**A 64-residue minibinder against dTMP kinase, one design at a time**

The target is dTMP kinase from Saccharomycetales, an enzyme that phosphorylates dTMP on the way to making DNA. The site poses a mixed chemical problem. An exposed β-strand offers backbone groups that want hydrogen-bonding partners, hydrophobic side chains lie on and around it, and many charged residues, most of them basic, surround the whole. A binder has to satisfy the strand, cover the greasy surface and place its charges sensibly, all at once. The structures and the binding outcomes described here are computed by a prediction model; none has been measured in an experiment.

Target sequence: MTRGRLILIEGLDRTGKTTQSNILLDKLKPNATLIKFPDRSTEIGQLIDKYLTDRSFVLPDQAVHLLFSANRWEVAQSIRELLLAGKHVVLDRYVYSGIAYSAAKGVAGMDRNWCLQPDKGLLKPDLTIFLTNANVCENQSRQGFGDERYEVSEFQQEVKKQFYKVFEDLEKNKIP

Starting binder sequence: MRVRVERTDNGRYAIYFGDDKEPVLTLKAKSFKLIKNPFDYDDDDDDDDSYVIIIEFDDDDDDN

Folding the sequences together gives this model.
């Protein structure tokens, strides 16, 4: 009779996020589904994929942020239905990635509060696990790093700073 | 839902749902922080509780 639980795993690249997501999914199967954001398989997701993989494809930063949010909204009803059917849903990235990556761009008017607004009304996770790595320098080269638009060491350092600001907001109950 | 976290002998943290005897996840971590009900809905209904766990890894966990 208990609904399934919405479980979110967030973190920077190379924090073991994918590994932990798969371990959690395997422990909860067959009553669990893994959803990764961005979901690049949708029409909106294909625009996101083009933006991330083709540096010559230019969109305003506000439009990009809204596309990522719309991509999350595309599956909101499906997530709700899975949970009501008693199935768990594991999310690999969600609202907090949306906030951190967009705020890291430093665009005037795109602060964390603005970044949150289009996601208001999405289901809130029952459990969020943030994975961070205090000792590994994220600006060192790693396998696959540098292929996509956001895979720039200085940008990833700013994304990390924005995640820590999200943590502060969470501790102060400032994320409605 | 209730979430419990127990620290084990080797720097690992085990995360449990409710009264389950098996952990849902076990992680080796340098540090751990638990935030209960980070949204402004702090009532007594345990079924609607939410949790945020912030986990910081150690450098020597590269292959773990």
């Amino acid at each position: 009779m208990t609904r399934g639980r919405l479980i979110l795993i967030e973190g920077l690249d190379r924090t073991g996020k994918t590994t932990q997501s798969n371990i959690l999914l395997d422990k909860l199967k067959p009553n669990a589904t893994l959803i990764k954001f961005p979901d690049r398989s949708t029409e909106i997701g294909q625009l996101i994929d083009k933006y991330l993989t083709d540096r010559s494809f230019v969109l305003p930063d506000q439009a990009v942020h809204l596309l990522f949010s719309a991509n999350r909204w595309e599956v909101a009803q499906s997530i709700r239905e899975l949970l009501l059917a008693g199935k768990h849903v594991v999310l690999d990235r969600y609202v907090y990635s949306g906030i951190a990556y967009s705020a890291a761009k430093g665009v005037a008017g795109m602060d964390r509060n603005w970044c949150l607004q289009p996601d208001k009304g999405l289901l809130k996770p029952d459990l969020t696990i943030f994975l961070t790595n205090a000792n590994v320098c994220e600006n060192q080269s790693r396998q696959g790093f540098g292929d996509e638009r956001y895979e720039v060491s200085e940008f990833q350092q700013e994304v990390k700073k924005q995640f820590y600001k999200v943590f502060e907001d969470l501790e102060k109950n400032k994320i409605p | 839902m209730r979430v419990r976290v127990e620290r084990t002998d080797n720097g690992r943290y085990a995360i449990y749902f409710g009264d389950d005897k098996e952990p849902v996840l076990t992680l080796k971590a340098k540090s751990f922080k638990l935030i209960k009900n980070p949204f402004d809905y702090d009532d007594d209904d345990d079924d609607d509780d939410s949790y945020v766990i912030i986990i910081e890894f150690d450098d020597d966990d590269d292959d773990n």

On the target, the exposed strand runs from L127 to N133, with I7 and R5 on a neighbouring strand. Helical residues Q20, I23, L24 and K27 lie to one side, and F167, L170 and E171 to another. R3, R80 and K124 add positive charge, while D126 adds negative charge at the start of the strand. In the starting design, binder strand 5 pairs with the target strand through the backbones of Y51, I53, I55 and F57. Binder residues V3 and F17 pack against L127, V24 and L25 face the Q20–K27 helix, and strand 4 faces L170 and E171.

1. The first design carries K33R/I35V/N37Q, all on binder strand 4, and it is predicted to bind worse than the starting design, which therefore remains the working design. Before the change, K33 forms a salt bridge with target E171 and packs against it, I35 packs on L170 and E171, and N37 only comes near N173. R33 keeps the salt bridge but loses the packing, and V35 keeps E171 but loses L170. Q37 gains packing on L170 and hydrogen bonds to N173 and to the backbone of I175. Nearby, P38 gives up L170, and F39 gives up I175 and P176. The smaller valine may cover the hydrophobic surface less well, but the three replacements are not separated.

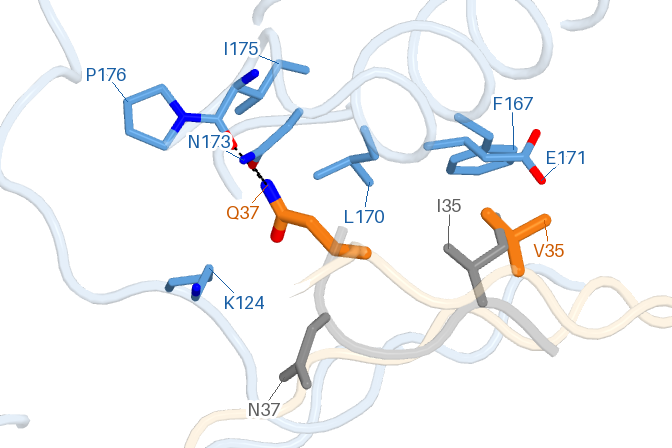
Close-up of N37Q and I35V near target residues L170, E171, N173 and I175, with the old side chains gray, the new ones orange and the target's residues blue. The close-ups each come from a single predicted structure, whose polar contacts are dashed; the text counts only contacts that most of the models share.

2. Next comes Y51F/D59G, and predicted affinity is far lower; the working design is unchanged. Y51 sits on strand 5, where its backbone pairs with target D126 and T128. F51 keeps the pairing with T128 but not with D126. D59, in the loop after the strand, lies near N133 and N135, and G59 has no steady contact there. The lost backbone pairing is a plausible cost. Phenylalanine differs from tyrosine only by a hydroxyl, though, and no contact of that hydroxyl is seen, so the size of the drop is not really explained.

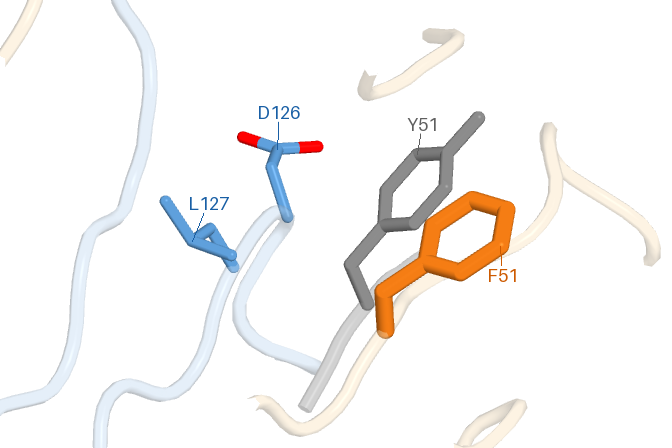
Close-up of Y51F beside target residues D126 and L127.

3. The design with F17M/I53V comes out ahead in the prediction, and both replacements are carried forward. Position 17 is on strand 2, where F17 packs on target I7 and L127; M17 keeps both and adds R5. On strand 5, V53 keeps the backbone pairing of I53 with T128 and F130 but loses its packing on L127. Elsewhere, D20 gains a salt bridge with R5, and S50 gains packing on K124 and a hydrogen bond to the backbone of P125, while M1 and S50 stop packing on D126. Methionine's long, unbranched side chain probably suits a surface that joins hydrophobic residues to R5, though its share of the gain is not isolated from that of V53.

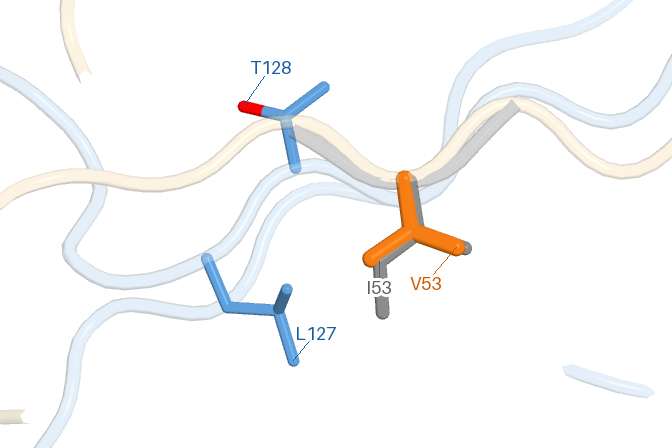
Close-up of I53V beside target residues L127 and T128.

4. To this working design the next adds N37V/P38K/D45L, which is predicted to be advantageous, so these three are also kept. At the end of strand 4, N37 only approaches K124, whereas V37 packs on L170. The neighbouring P38 packs on L170 and N173, and K38 merely stays close to them. In the long acidic loop, D45 has no steady partner, while L45 packs on R3, L84 and L123. I15 now reaches L127, and F39 trades I175 for K124 and P125. In exchange, K33 no longer packs on E171, nor I35 on L170. The likeliest reason for the gain is that hydrophobic side chains at 37 and 45 meet hydrophobic parts of the target, but the three replacements arrive together.

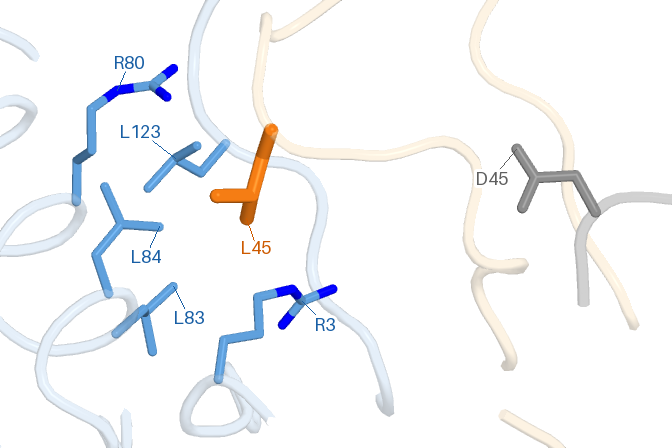
Close-up of D45L near target residues R3, L84 and L123, with the old binder laid onto the new pose.

5. K33Y/S50E is predicted to be damaging, and the working design stays as it was. K33, on strand 4, has no steady contact by this stage; Y33 packs on target E171 and hydrogen-bonds to it. At the start of strand 5, S50 hydrogen-bonds to the backbone of P125. E50 instead hydrogen-bonds to Y96 and T128 and packs on Y96, K124 and P125. Farther off, I35 exchanges E171 for L170 and K174, K36 pairs with the backbone of I175, I15 loses L127 and L25 loses I129. The edited positions gain contacts, so they do not explain the poorer prediction.

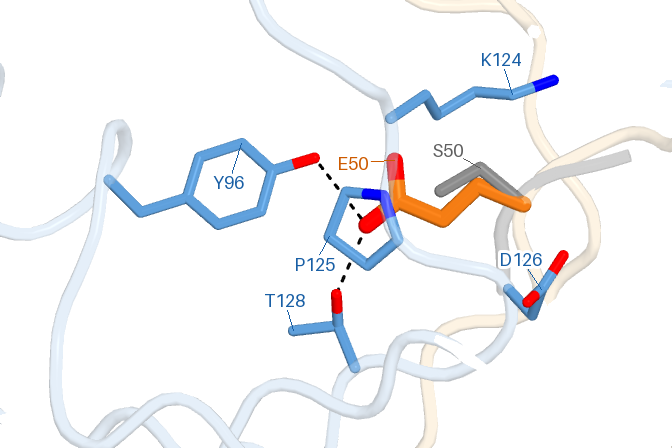
Close-up of S50E among target residues Y96, K124, P125 and T128.

6. With I15Q/D58Q, predicted affinity decreases by a large margin, and neither replacement is kept. I15 is on strand 2, packed on target L127 and I129; Q15 keeps only I129. D58, in the loop after strand 5, passes near N133, A134 and N135, and Q58 has no steady contact. M17 also loses R5, and L25 loses I23 and L24, despite a new salt bridge from D47 to R3 and a hydrogen bond from S50 to the backbone of D126. A polar amide is probably a poor substitute for isoleucine against such a hydrophobic surface.

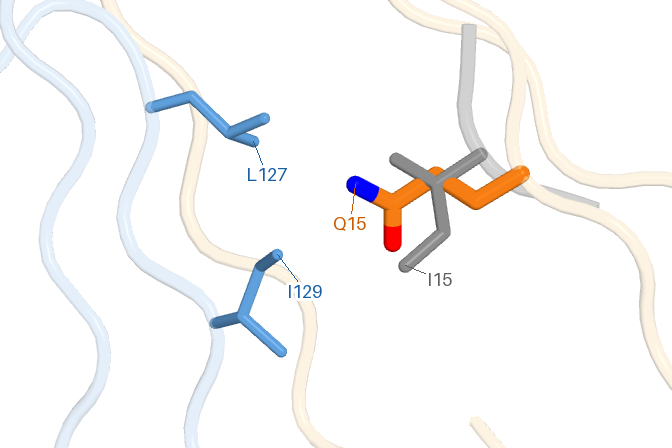
Close-up of I15Q beside target residues L127 and I129.

7. V52D/D58G/N64Q falls far behind in the prediction, leaving the working design in place. V52 lies on strand 5 and packs on target T128 and F167. D52 forms a hydrogen bond to T128 but gives up F167. D58 and N64 make only loose approaches, to the N133–N135 stretch and to Q20 respectively, and G58 and Q64 make none that last. L45 picks up R80 and L83, and S50 packs on D126, while I15 loses L127, L25 loses I129 and F39 loses Y96. A negative charge in place of a hydrophobic side chain beside F167 is a likely part of the cost.

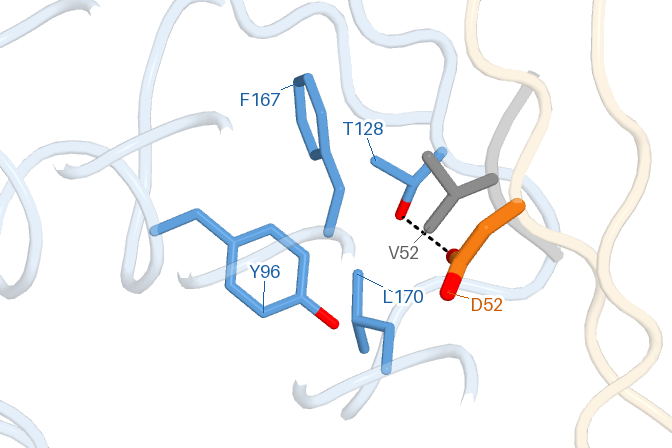
Close-up of V52D near target residues T128 and F167.

8. M17L/L25Y/D49I is predicted to bind far worse, so the working design is retained. M17 packs on target R5, I7 and L127; L17 only comes near I7 and L127. L25, on strand 3, packs on I23, L24 and I129. Y25 loses I23 but gains packing on Q20 and a hydrogen bond to it. D49, in the acidic loop, passes near D126, and I49 touches nothing steadily. D43 gains a salt bridge with R80, L45 a backbone hydrogen bond to R3, and V24 packing on L28. P23 loses its backbone hydrogen bond to K27, I15 loses L127 and F39 loses Y96. Leucine's shorter side chain may not reach R5 as methionine's does, though the effects at 17 and 25 cannot be told apart.

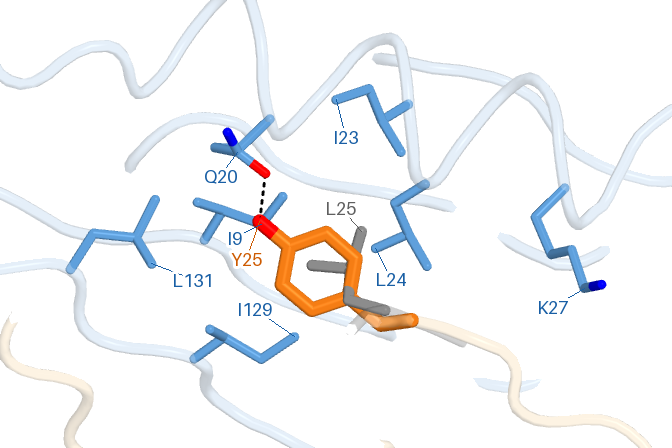
Close-up of L25Y among target residues Q20, I23, L24 and I129.

9. V53S/F57M is predicted to be tolerated, with affinity about the same, and the working design does not change. S53 keeps the backbone pairing of V53 with target T128 and F130. F57, at the end of strand 5, packs on T15, L131, T132 and N133 and pairs with the backbones of T132 and A134; M57 keeps the packing on L131 and the pairing with T132. Y41 gains L122 and D48 a salt bridge with K124, while I15 loses I129, L25 loses L24 and D44 loses its backbone hydrogen bond to R80. At position 53 the steady contacts come from the backbone, which may be why a polar side chain costs little.

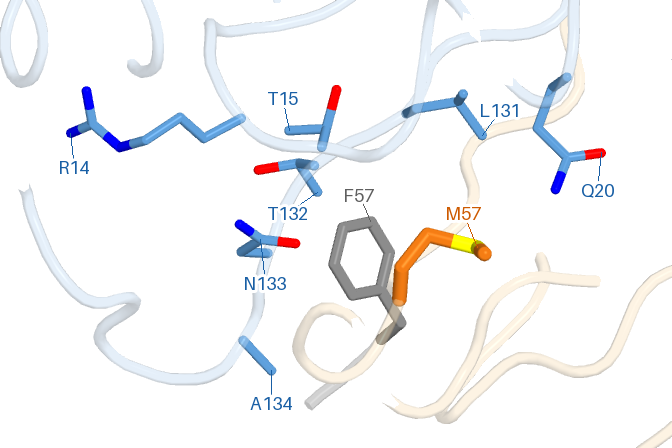
Close-up of F57M near target residues T15, L131, T132 and N133.

10. For I15Y/D46Q/V53A, predicted affinity is far lower, and the working design stands. Y15 loses the packing of I15 on target L127 and I129 altogether. In the acidic loop, D46 forms a salt bridge with R3; Q46 gives that up for packing on L123 and K124 and a hydrogen bond to the backbone of K124. A53 preserves the backbone pairing with T128 and F130. D43 gains a salt bridge with R80, L45 a backbone hydrogen bond to R3, and S50 a hydrogen bond to the backbone of D126. L25 loses I23, and F39 loses Y96 and P125. Tyrosine is bulkier than isoleucine and may not fit the same space, but the lost charge pair at 46 could contribute too.

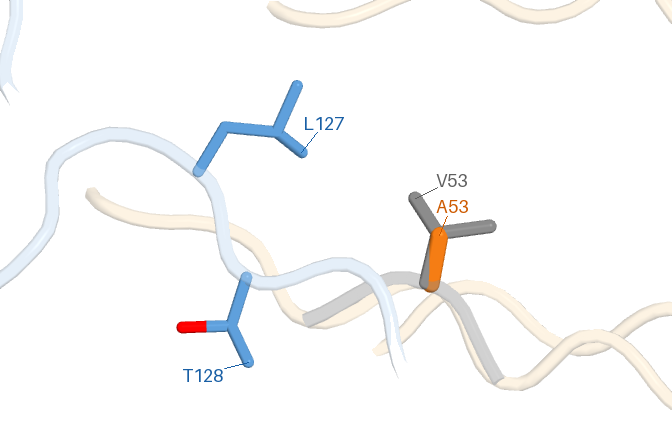
Close-up of V53A beside target residues L127 and T128.

11. I54S/F57L/D63S leaves predicted affinity essentially level, and the working design is kept. I54, on strand 5, packs on target F130, Y164 and F167; S54 only comes near F130 and Y164. L57 packs on T15 and T132 and keeps the backbone pairing with T132, but not the one with A134. Position 63, near the C-terminus, has no steady contact either way. L25 also loses L24, F39 loses P125 and E56 loses T132. Contacts are lost without a predicted penalty, and the structure gives no clear reason.

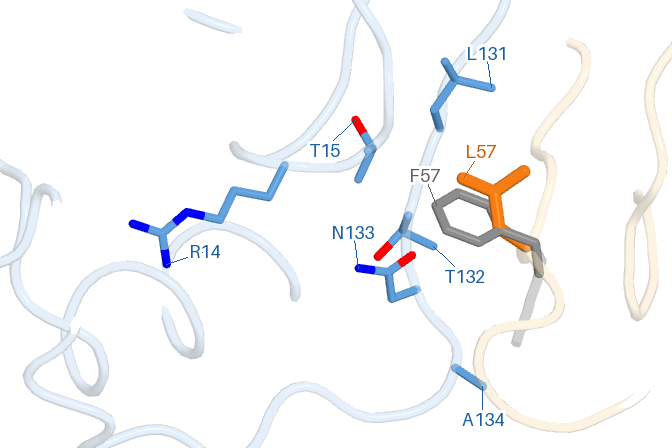
Close-up of F57L near target residues T15, L131, T132 and A134.

12. L27T/L45N comes out behind in the prediction, and both leucines stay. L27, on strand 3, packs on target Q20, and T27 has no steady contact. L45 packs on R3, L84 and L123, and N45 has none either. I15 loses L127, V24 loses L24 and L25 loses I23. Smaller or more polar side chains probably cannot replace the leucines' packing, but which of the two matters more is left open.

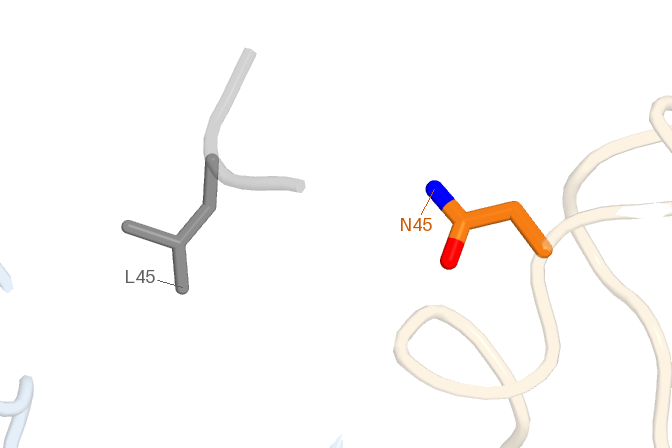
Close-up of L45N, with the old binder laid onto the new pose and no target residue close enough to be drawn.

13. I15S/Y51W/N64A is predicted to be strongly damaging, and the working design remains. S15 loses the packing on target L127 and I129. W51 keeps the backbone pairing of Y51 with D126 and T128, and A64 drops a loose approach to Q20. M17 also loses R5, and L25 loses I23 and L24. Serine is too small and polar to replace isoleucine's hydrophobic contact, which probably accounts for some of the drop; a cost from W51 cannot be excluded.

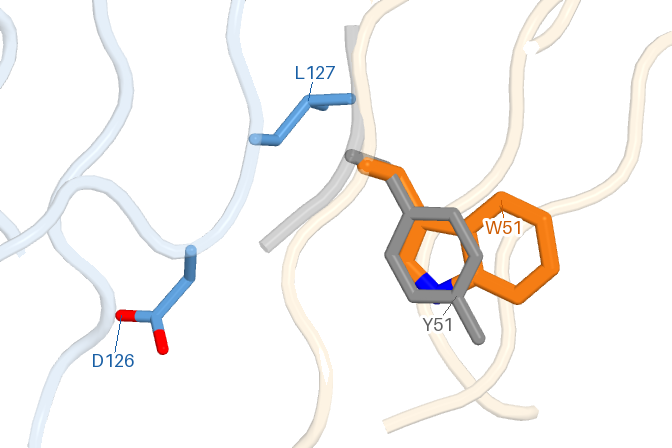
Close-up of Y51W beside target residues D126 and L127.

14. D42V/D49N/E56P is predicted to bind worse, so nothing is carried forward. D42 passes near target G121 and K124, and D49 near D126; V42 and N49 have no steady contact. E56, on strand 5, packs on T132 and hydrogen-bonds to Y164, and P56 keeps only the packing. F39 loses Y96 and P125, Y41 loses K120, and D47 now sits close to D126, like charge to like. Proline's side chain cannot hydrogen-bond, so the loss of Y164 is a reasonable suspect.

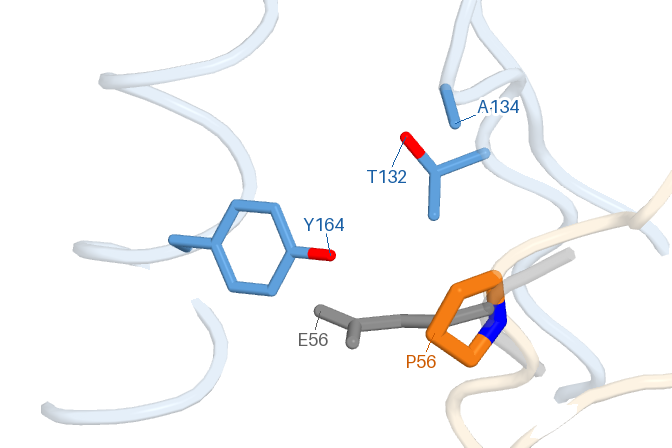
Close-up of E56P near target residues T132 and Y164.

15. With M1L/M17G/V24I, predicted affinity decreases, and the working design holds its place. L1 keeps the packing of M1 on target R5 but loses D126. G17 loses R5, I7 and L127. I24, on strand 3, only comes near L24, K27 and L127, where V24 packs on L24. D43 gains a salt bridge with R80, and L45 gains packing on R80 and a backbone hydrogen bond to R3; I15 loses L127, L25 loses I129 and F39 loses Y96. Glycine has no side chain with which to cover the surface, which probably hurts, though the replacements are not separated.

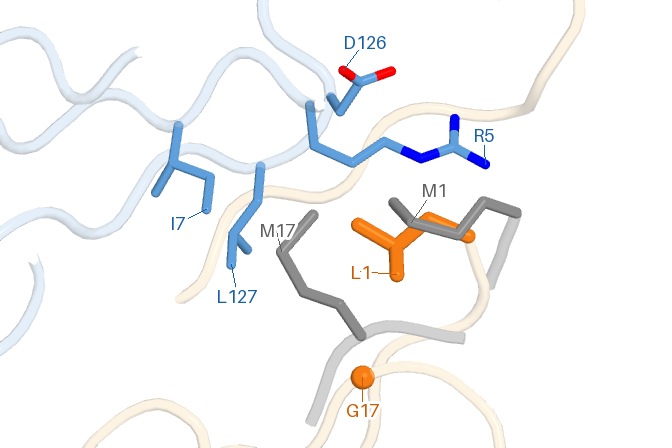
Close-up of M1L and M17G near target residues R5, I7, D126 and L127.

16. V3R/F57I is predicted to be damaging, and the working design is unaltered. V3, on strand 1, packs on target L127, and the arginine that replaces it finds no steady partner. I57 packs on T15 and keeps the backbone pairing with T132, losing L131, N133 and the pairing with A134. L25 gains Q20 but loses L24, S50 gains a hydrogen bond to the backbone of D126, M1 loses R5 and M17 loses L127. A charged side chain is likely a poor match for L127, though F57I may share the blame.

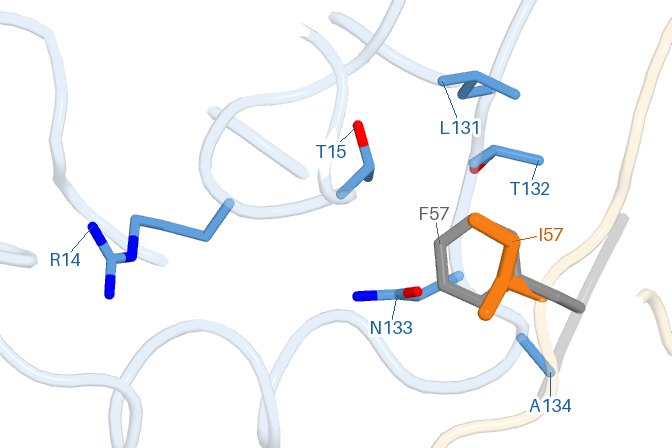
Close-up of F57I near target residues T15, L131, T132 and A134.

17. The design with P23V/E56W/F57N has lower predicted affinity, and the working design continues. P23, in the loop before strand 3, makes a backbone hydrogen bond to target K27; V23 packs on K27 instead. W56 keeps the packing on T132 and the hydrogen bond to Y164, and adds packing on Y164. N57 keeps only the backbone pairing with T132. D43 gains a salt bridge with R80, and L45 gains R80 and a backbone hydrogen bond to R3, while I15 loses L127 and F39 loses Y96 and P125. Polar asparagine probably makes a weak stand-in for phenylalanine, but the change at 23 may also matter.

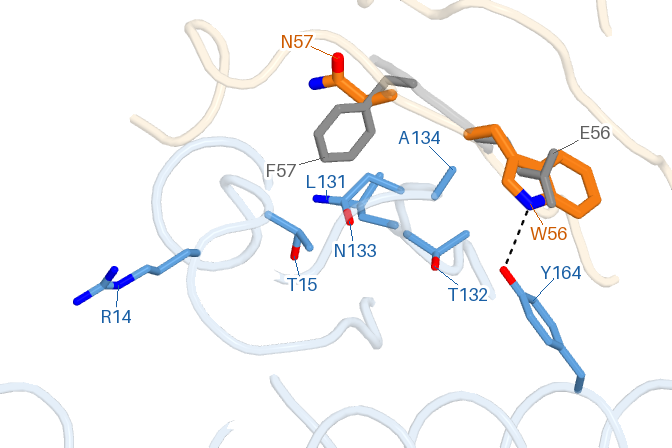
Close-up of F57N and E56W near target residues T15, L131, T132 and Y164.

18. F39Q/D40E/Y51E is predicted to bind worse, and the working design is left alone. F39, in the loop after strand 4, packs on target Y96, K124, P125 and L170; Q39 keeps only K124. D40 passes near K120, I175 and P176, and E40 near K124. E51 keeps the backbone pairing with D126 and T128. D43 gains a salt bridge with R80, and L45 gains R80 and a backbone hydrogen bond to R3, but I15 loses L127, M17 loses R5 and Y41 loses K120. Losing an aromatic ring at 39 is a likely cost, with that of E51 not separable.

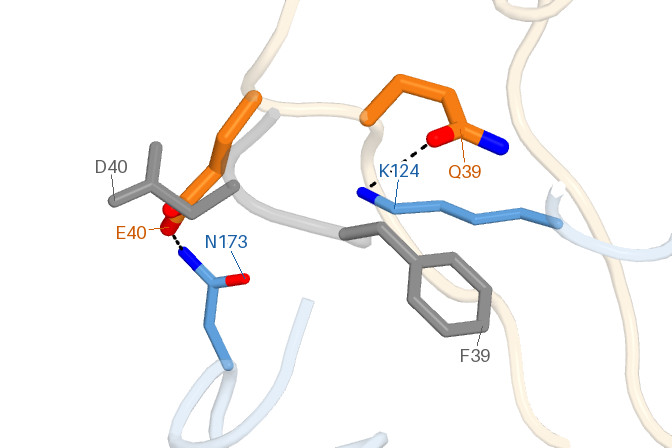
Close-up of F39Q and D40E near target residues K124 and N173, with the old binder laid onto the new pose.

19. P23S/D58N is predicted to be neutral, and the working design is not replaced. S23 keeps the backbone hydrogen bond to target K27 and adds one from its side chain. N58 stays near N133 and A134, though no longer N135, and V24 gains packing on L127. With the existing contacts largely intact, a level prediction is unsurprising; the extra hydrogen bond brings no visible gain.

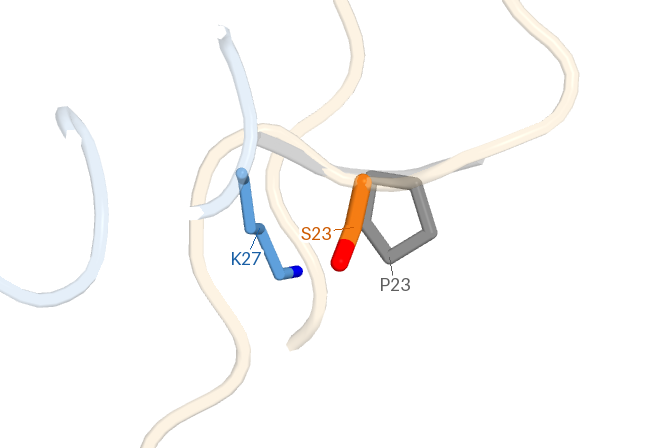
Close-up of P23S beside target residue K27.

The best design overall is therefore the starting binder with F17M, I53V, N37V, P38K and D45L, and it is predicted to bind far better than the starting design.

Final binder sequence: MRVRVERTDNGRYAIYMGDDKEPVLTLKAKSFKLIKVKFDYDDDLDDDDSYVVIIEFDDDDDDN

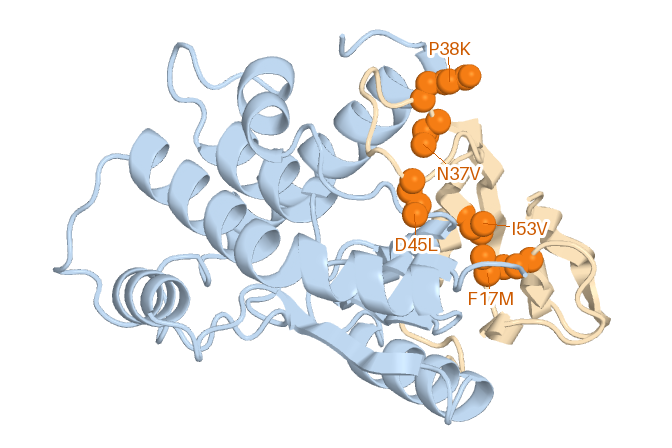
The whole final complex, with the target pale blue, the binder pale orange and the side chains that differ from the start shown as orange spheres.

What does this target want from a binder? First, the predictions favor a strand that pairs with the target's exposed strand, here through binder positions 51, 53, 55 and 57. At 53 the side chain seems to matter less than the backbone: serine is tolerated alongside F57M, and alanine fails only in company with I15Y and D46Q. Tyrosine is the safest choice at 51, since designs with phenylalanine, tryptophan or glutamate there all do worse, although each carries other changes.

Second, the predictions favor hydrophobic side chains over L127 and I129. Isoleucine at 15 has the most consistent support, because every design that replaces it, with glutamine, tyrosine or serine, is predicted to be far worse. Methionine at 17 is preferred to leucine or glycine, and valine at 3 to arginine, again with companion changes. Valine at 52 suits the surface by F167 better than aspartate appears to.

Third, the edges favor particular partners: leucine at 45 for L84 and L123, valine at 37 for L170, and an aromatic ring at 39 for Y96, P125 and L170. Aspartate at 46 and 48 can pair with the basic R3 and R5, but acidic residues near D126 deserve caution. Position 57 accepts methionine or leucine, while isoleucine and asparagine appear only in designs that do worse. Position 54 tolerates serine in the one design that tries it.

Above all, the predictions advise against putting polar or charged groups where the binder covers hydrophobic surface, and against counting new contacts as proof of progress. K33Y/S50E gains several and is still predicted to bind worse.